# A nanobody on the helices of an acyl carrier protein

The surface covered by our nanobody was a helical face of an actinomycete acyl carrier protein, where charged side chains sat among polar and hydrophobic ones. Nothing was measured at the bench: every structure and outcome was computed.

The target sequence: MPESSDRAEVFEGLAHIISNILKIPLDRITEESRITDLALVESIKLLRIAGKMERQFGIELEDDVLFQKAPLGDIANEVVALRRAARDEQRSAA

The starting nanobody: QVQLVESGGGLVQPGGSLRLSCAASGFTSDDVDMGWYRQAPGKQRELVARFLSTGFTGYADSVKGRFTISGDNAKNTVYLQMNSLKPEDTAVYYCNADEWDDDYTPEGEQYWGQGTQVTVSS

Predicted starting complex, target first:
């Protein structure tokens, strides 16, 4: 399924970015995880996580998206939706 | 001074292969992500593949299964192996690097190569 493959890629990328920046073992990061439960996170680290997500997935995130207390699975869903919207805009502008 | 030096572009027949290389130098941070973007005439520049400092890779849907990005972090070098090329892959391919620094550029600083032309035509 293209959508399920896309979501799996997004979550995997998100988990790698978080693991590297927050120094958390990858196996502690699940779709039910919340960033605030994983680590005491400085705002500067949230900005780096967001920036890497934007570059990796070709999207623009709202400034406060990672300050939400949402599970990472929900954040991944939002990223997938943003990727789809960005592709649709690119297609319309062509 | 950060520099990105690209090579490997050219003219190839449909179904052919090319390998692009990008050698980077001058980074002061250990946290550097690299990738390839492309721009076809009349279109916006689009992501092709990325190689994160962690080794994680990602691909645009249009190239999955045909293109492979790889890298040598010790040499700040990335490669794009392009197989089963199609006329739709015709574009200028740009090497990109993002350098991340907690103190000054939390959103990253981007660097671009000059671009290399890839043309897929009978």
């Amino acid at each position: 399924m293209p959508e399920s493959s896309d979501r799996a890629e997004v979550f995997e990328g998100l988990a790698h970015i978080i693991s590297n920046i927050l120094k958390i073992p990858l196996d502690r990061i699940t779709e039910e995880s919340r960033i605030t439960d994983l680590a005491l996170v400085e705002s500067i680290k949230l900005l780096r996580i967001a920036g890497k997500m934007e570059r990796q997935f070709g999207i623009e995130l709202e400034d406060d998206v990672l300050f939400q207390k949402a599970p990472l699975g929900d954040i991944a869903n939002e990223v997938v939706a943003l990727r789809r919207a960005a592709r649709d805009e690119q297609r319309s502008a062509a | 001074q950060v520099q990105l030096v690209e090579s490997g572009g050219g003219l190839v027949q449909p179904g052919g292969s090319l390998r692009l290389s990008c050698a980077a130098s001058g980074f002061t941070s250990d946290d550097v992500d690299m990738g390839w973007y492309r721009q076809a005439p009349g279109k916006q520049r689009e992501l092709v593949a990325r190689f994160l400092s962690t080794g994680f890779t990602g691909y645009a849907d249009s190239v999955k299964g045909r293109f492979t990005i790889s890298g040598d972090n010790a040499k700040n070098t990335v490669y794009l192996q392009m197989n089963s090329l199609k006329p739709e892959d015709t574009a200028v391919y740009y090497c990109n690097a993002d350098e991340w620094d907690d103190d000054y550029t939390p959103e990253g600083e981007q660097y671009w190569g000059q671009g290399t032309q890839v043309t897929v035509s009978s």

Numbering ran sequentially along each chain, without an antibody scheme. Each round made substitutions in the best nanobody so far, the reference, and was compared with it.

## 1. Asp98Gln

Once Asp98Gln was introduced in CDR3, the predicted interaction weakened sharply. The aspartate had formed a salt bridge with target Arg55; with neutral glutamine, the binder could not be placed reliably. The charge probably mattered.

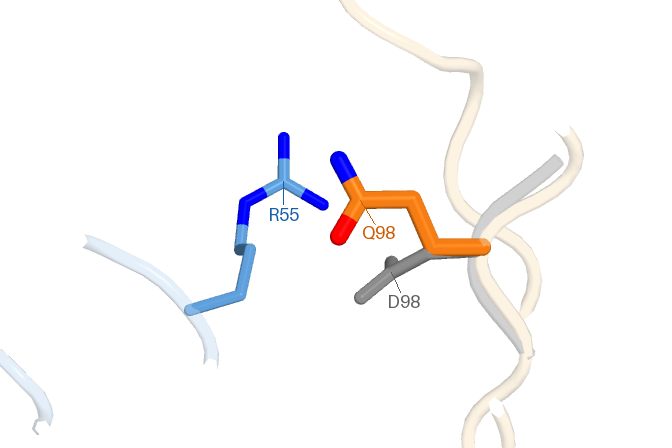
Asp98Gln overlaid on the earlier pose beside target Arg55, with the old side chain gray, the new orange and the target blue. These views use one predicted model apiece and draw its polar contacts as dashes; the text follows the consensus of the predictions, so the two can differ.

## 2. Thr54Ile

The Thr54Ile variant was predicted to be roughly affinity-neutral. In CDR2, threonine had rested against target Asn20. The greasier isoleucine also reached target His16, without evident benefit, so threonine stayed.

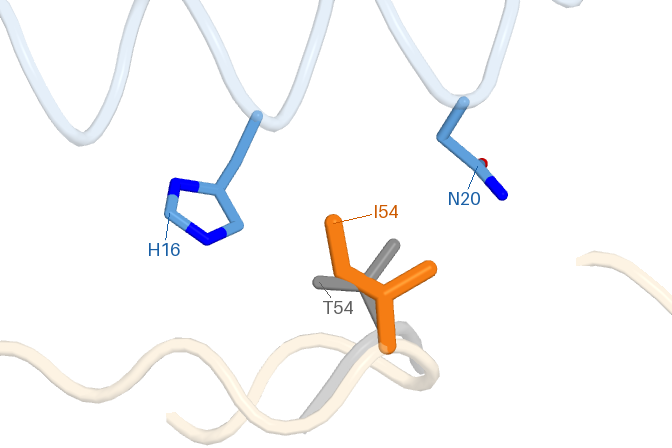
Thr54Ile with target His16 and Asn20.

## 3. Leu52Phe

We logged Leu52Phe, and predicted affinity worsened. Both CDR2 side chains lay against target Gln56, but binder Arg50 lost its packing and hydrogen bond there. The bulkier ring may have crowded its neighbour out.

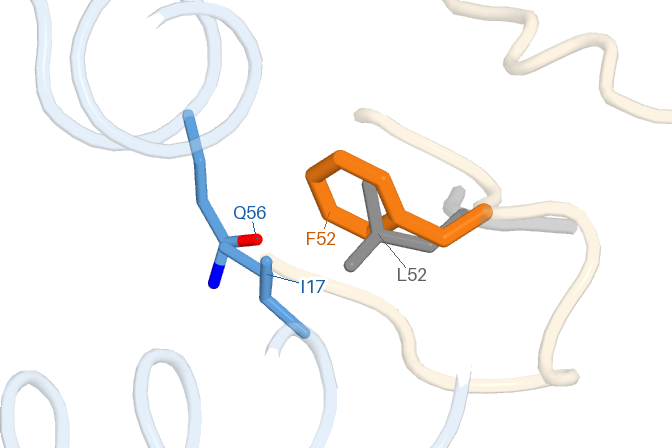
Leu52Phe with target Ile17 and Gln56.

## 4. Phe51Gln

With Phe51Gln, the modelled interaction strengthened. Neither residue at this CDR2 position touched the target consistently, although binder Phe56 now reached target Glu9. The effect was presumably indirect, perhaps through loop shape. This became the reference.

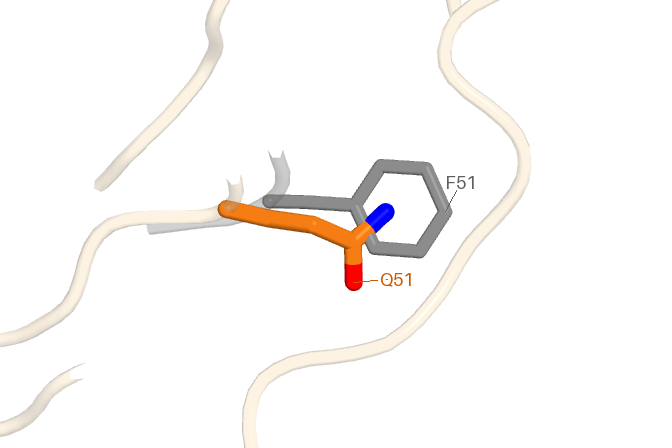
Phe51Gln, with no target residue near enough to draw.

## 5. Ser53Asp, Phe56Tyr, Tyr59Gly, Asp98Gln

Together, Ser53Asp, Phe56Tyr, Tyr59Gly and Asp98Gln greatly reduced predicted affinity. Binder Tyr56 hydrogen-bonded to the backbone of target Glu9 and Gly13, Gly59's backbone bonded to target Arg83, and Asp53 remained peripheral. However, the Asp98 salt bridge to target Arg55 became a hydrogen bond, and binder Trp100 left target Gly51 and Arg55. Round 1 made Asp98Gln a likely contributor.

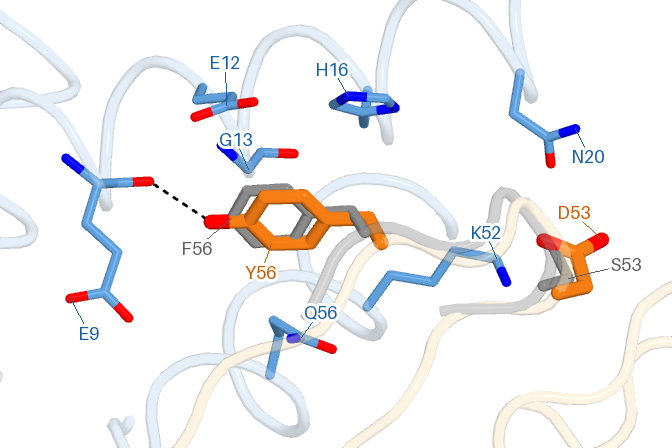
Phe56Tyr and Ser53Asp with target Glu9, Gly13, Asn20 and neighbours.

## 6. Asp30Ser, Gly58Asn, Asp103Glu, Gln110Glu

Next came Asp30Ser, Gly58Asn, Asp103Glu and Gln110Glu, and computed affinity improved. Where CDR2's glycine had only grazed the target, Asn58 nestled against target Glu9, Gln56 and Phe57, hydrogen-bonding to Gln56's backbone and side chain. In CDR3, Glu110 turned simple packing against target Arg55 into a salt bridge. Binder positions 30 and 103 made no lasting contact. Credit could not be divided, and all four entered the reference.

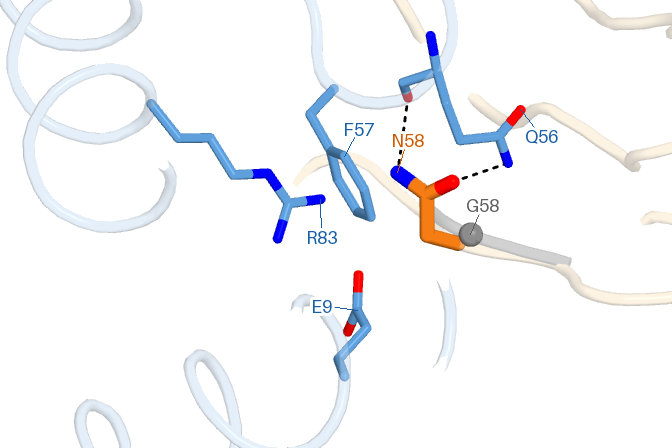
Gly58Asn with target Glu9, Gln56, Phe57 and Arg83.

## 7. Asp31Ala, Leu52Gly

Once Asp31Ala and Leu52Gly were introduced, the predicted interaction weakened drastically, leaving no trustworthy complex. CDR1's Asp31 had paired with target Lys52, while Leu52 had covered target Ile17 and Gln56. Losing the charge, the hydrophobic bulk or both could have been responsible.

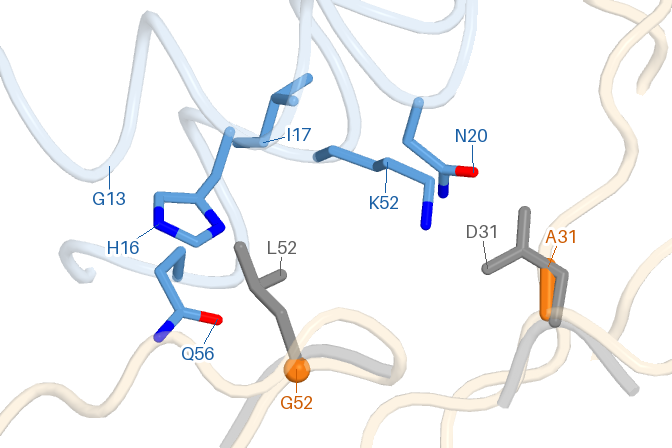
Leu52Gly and Asp31Ala overlaid on the earlier pose, near target Ile17, Lys52 and Gln56.

## 8. Asn58Ile

The Asn58Ile variant was strongly affinity-reducing in the prediction. Isoleucine still met target Glu9, Gln56 and Phe57, but the hydrogen bonds to Gln56 vanished, as did binder Arg50's bond to the target Arg55 backbone. With similar size and no amide, it suggested that this site needed hydrogen bonding as well as packing.

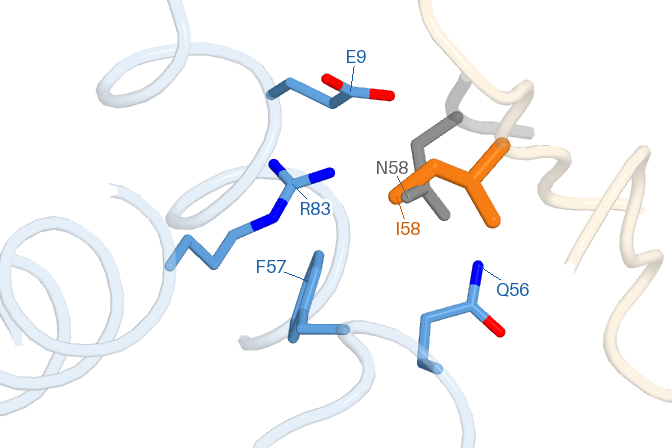
Asn58Ile with target Glu9, Gln56, Phe57 and Arg83.

## 9. Ser53Asn

For Ser53Asn, predicted affinity was essentially maintained. CDR2's serine had brushed target Asn20, and asparagine hydrogen-bonded to it. Such a bond may merely replace one with water. The reference stood.

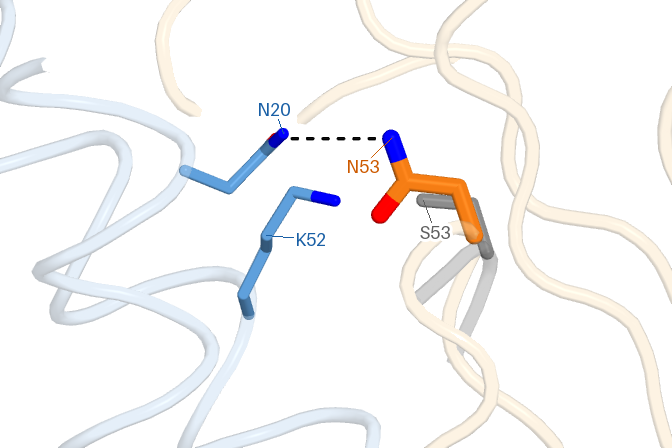
Ser53Asn with target Asn20 and Lys52.

## 10. Asp33His, Leu52Phe, Thr54Arg, Tyr59Asp

With Asp33His, Leu52Phe, Thr54Arg and Tyr59Asp, the modelled interaction weakened severely, and no dependable arrangement emerged. CDR1's Asp33 had bridged to target Lys52, Thr54 had hydrogen-bonded to target His16, and Tyr59 had been marginal. Leu52Phe had already fared poorly alone, but the others' shares remained unknown.

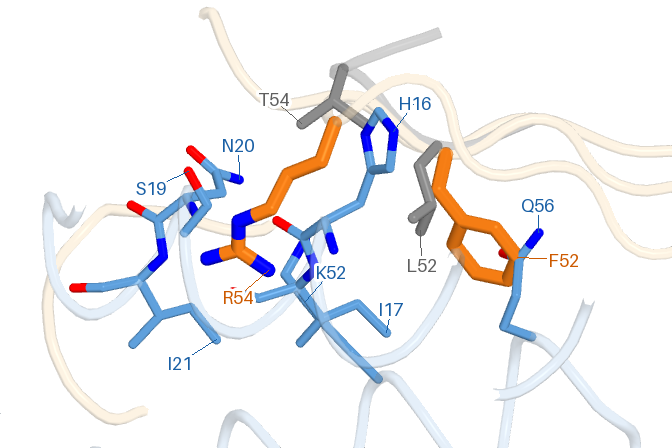
Leu52Phe and Thr54Arg overlaid on the earlier pose, near target His16, Ile17, Asn20 and Gln56.

## 11. Asp31Ile, Tyr59Leu, Pro106Asn, Glu110Pro

The combination of Asp31Ile, Tyr59Leu, Pro106Asn and Glu110Pro cut predicted affinity steeply. Binder positions 31 and 110 gave up their salt bridges to target Lys52 and Arg55. Position 106 in CDR3 lost its hydrophobic contact with target Ile44 and Leu47, while Leu59 stayed marginal. A new bridge from binder Asp98 to target Lys52 apparently could not compensate.

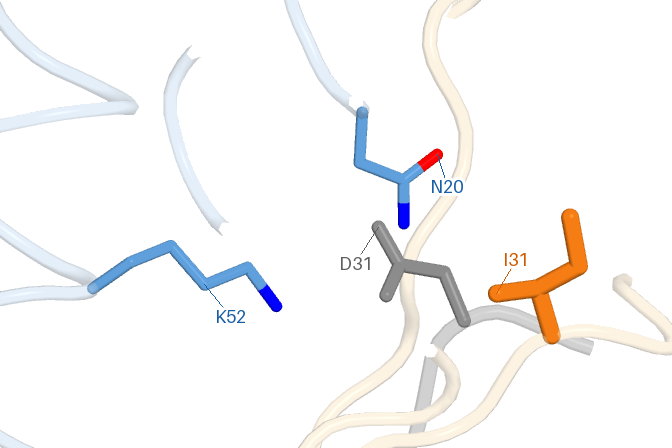
Asp31Ile with target Asn20 and Lys52.

## 12. Arg50Lys, Phe56Leu, Asp102Ser, Pro106Gly

We logged Arg50Lys, Phe56Leu, Asp102Ser and Pro106Gly; computed affinity worsened greatly, with no credible placement. Binder Arg50 had hydrogen-bonded to target Gln56 and the Arg55 backbone, and Phe56 had spread over target Gly13, His16 and their neighbours. Lysine offers fewer hydrogen-bond donors and leucine less surface, either plausibly costly. Pro106's packing was also removed, whereas Asp102 had only skimmed target Arg48.

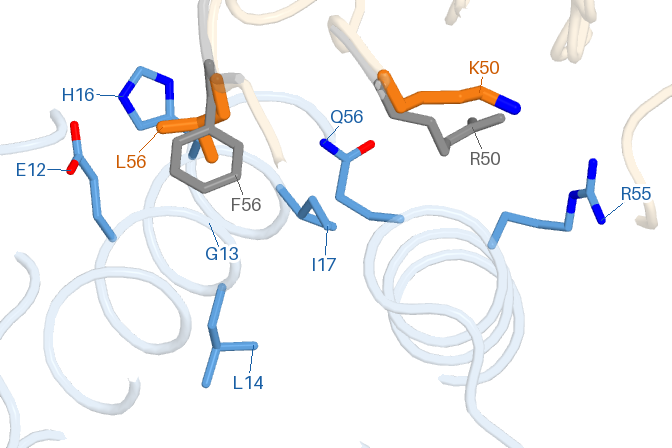
Phe56Leu and Arg50Lys overlaid on the earlier pose, near target Gly13, His16, Arg55 and Gln56.

## 13. Thr54Gln, Phe56Tyr

Once Thr54Gln and Phe56Tyr were introduced, the predicted interaction weakened greatly. The binder shifted: position 54 left target His16 and Asn20, and the ring at 56 abandoned its patch for target Pro25. Tyrosine had stayed in place in round 5, so its hydroxyl alone did not explain the move.

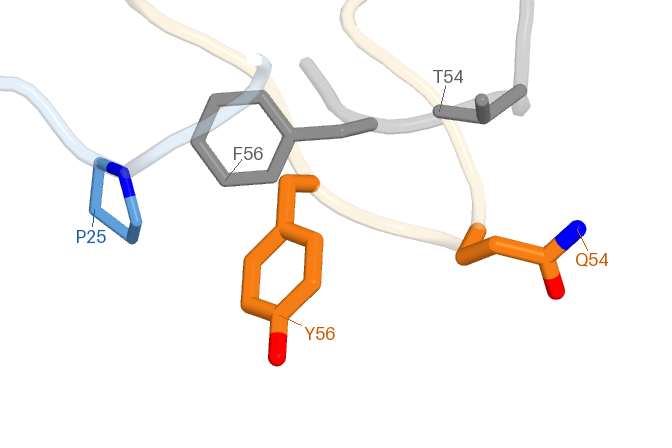
Phe56Tyr and Thr54Gln near target Pro25, with the old binder overlaid on the new pose.

## 14. Asp33Val, Tyr59Asn, Asp102Phe, Pro106Gln

Asp33Val, Tyr59Asn, Asp102Phe and Pro106Gln were together heavily affinity-reducing in the prediction, yielding no convincing complex. Valine could not replace Asp33's salt bridge to target Lys52, and polar glutamine perhaps suited target Ile44 and Leu47 less than proline had. Binder positions 59 and 102 had contributed little contact. No single cause was isolated.

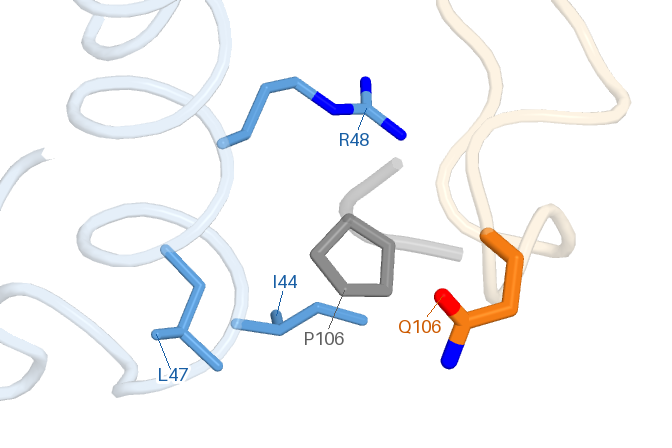
Pro106Gln overlaid on the earlier pose, with target Ile44, Leu47 and Arg48.

## 15. Tyr104Asp, Gly108Pro

With Tyr104Asp and Gly108Pro, predicted affinity improved. Neither CDR3 position had engaged the target steadily. Now Asp104 lay against target Ile44 and formed a salt bridge with target Lys45, Pro108 rested on target Arg55, and binder Asp101 paired with target Arg48. The acid complemented this basic patch, and proline may have stiffened the loop. Both entered the reference, their separate effects unknown.

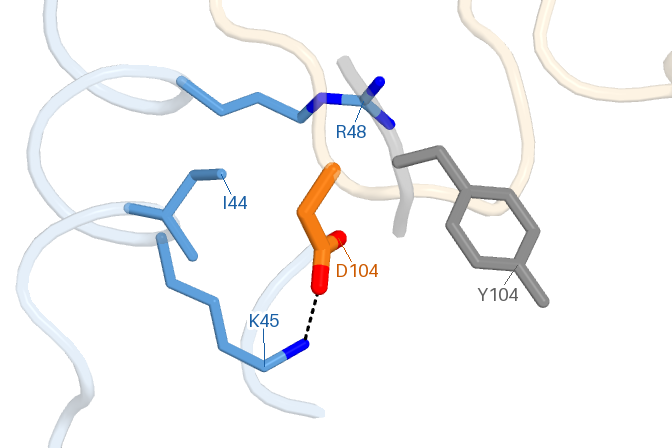
Tyr104Asp with target Ile44, Lys45 and Arg48, the old binder overlaid on the new pose.

## 16. Asp31Ser, Asp33Glu, Phe56Gly, Glu110Thr

Once Asp31Ser, Asp33Glu, Phe56Gly and Glu110Thr were introduced, the modelled interaction weakened sharply, and the binder's position became uncertain. Acids facing target Lys52 and Arg55 disappeared, along with the ring covering target Gly13 and His16. Asp33Glu preserved charge, but could not be judged amid those losses.

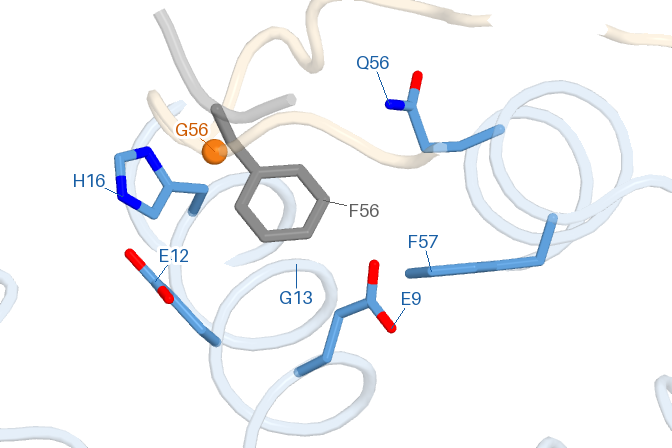
Phe56Gly overlaid on the earlier pose, with target Glu9, Glu12, Gly13, His16, Gln56 and Phe57.

## What the predictions favored

The best design came from round 15 and carried Asp30Ser, Phe51Gln, Gly58Asn, Asp103Glu, Tyr104Asp, Gly108Pro and Gln110Glu. Its interface was confidently modelled, and its predicted binding far exceeded that of the starting nanobody.

The final sequence: QVQLVESGGGLVQPGGSLRLSCAASGFTSSDVDMGWYRQAPGKQRELVARQLSTGFTNYADSVKGRFTISGDNAKNTVYLQMNSLKPEDTAVYYCNADEWDDEDTPEPEEYWGQGTQVTVSS

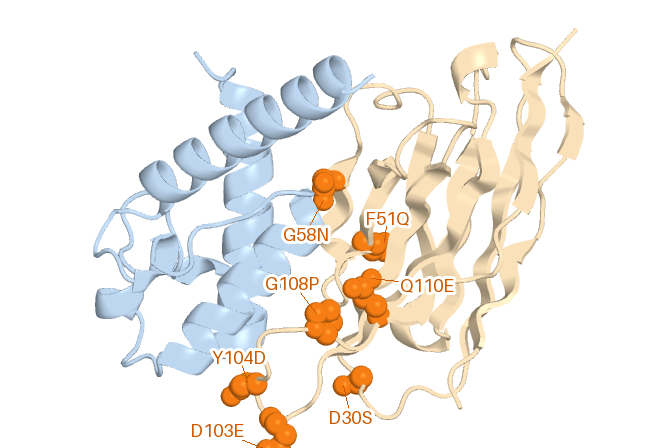
The final complex, target pale blue and binder pale orange, with side chains differing from the start as orange spheres.

The predictions favored acids facing the target's basic helix: binder Asp31 and Asp33 at Lys52, Asp98 and Glu110 at Arg55, Asp101 at Arg48, and Asp104 at Lys45. Beside them, binder Trp100 covered target Gly51, and Pro106 and Pro108 supplied compact packing. Around target Gln56, they favored hydrogen bonds from binder Arg50 and Asn58, a medium-sized hydrophobe at 52, and phenylalanine at 56. Framework Asp61 and Lys64 paired with target Arg87 and Glu9, though neither was tested.

The clearest things to avoid were neutralizing binder Asp98, putting a hydrophobe in place of Asn58, and enlarging Leu52 to a ring. Evidence for the other contact positions came largely from grouped substitutions, while extra contacts at binder positions 53 and 54 brought no clear predicted gain.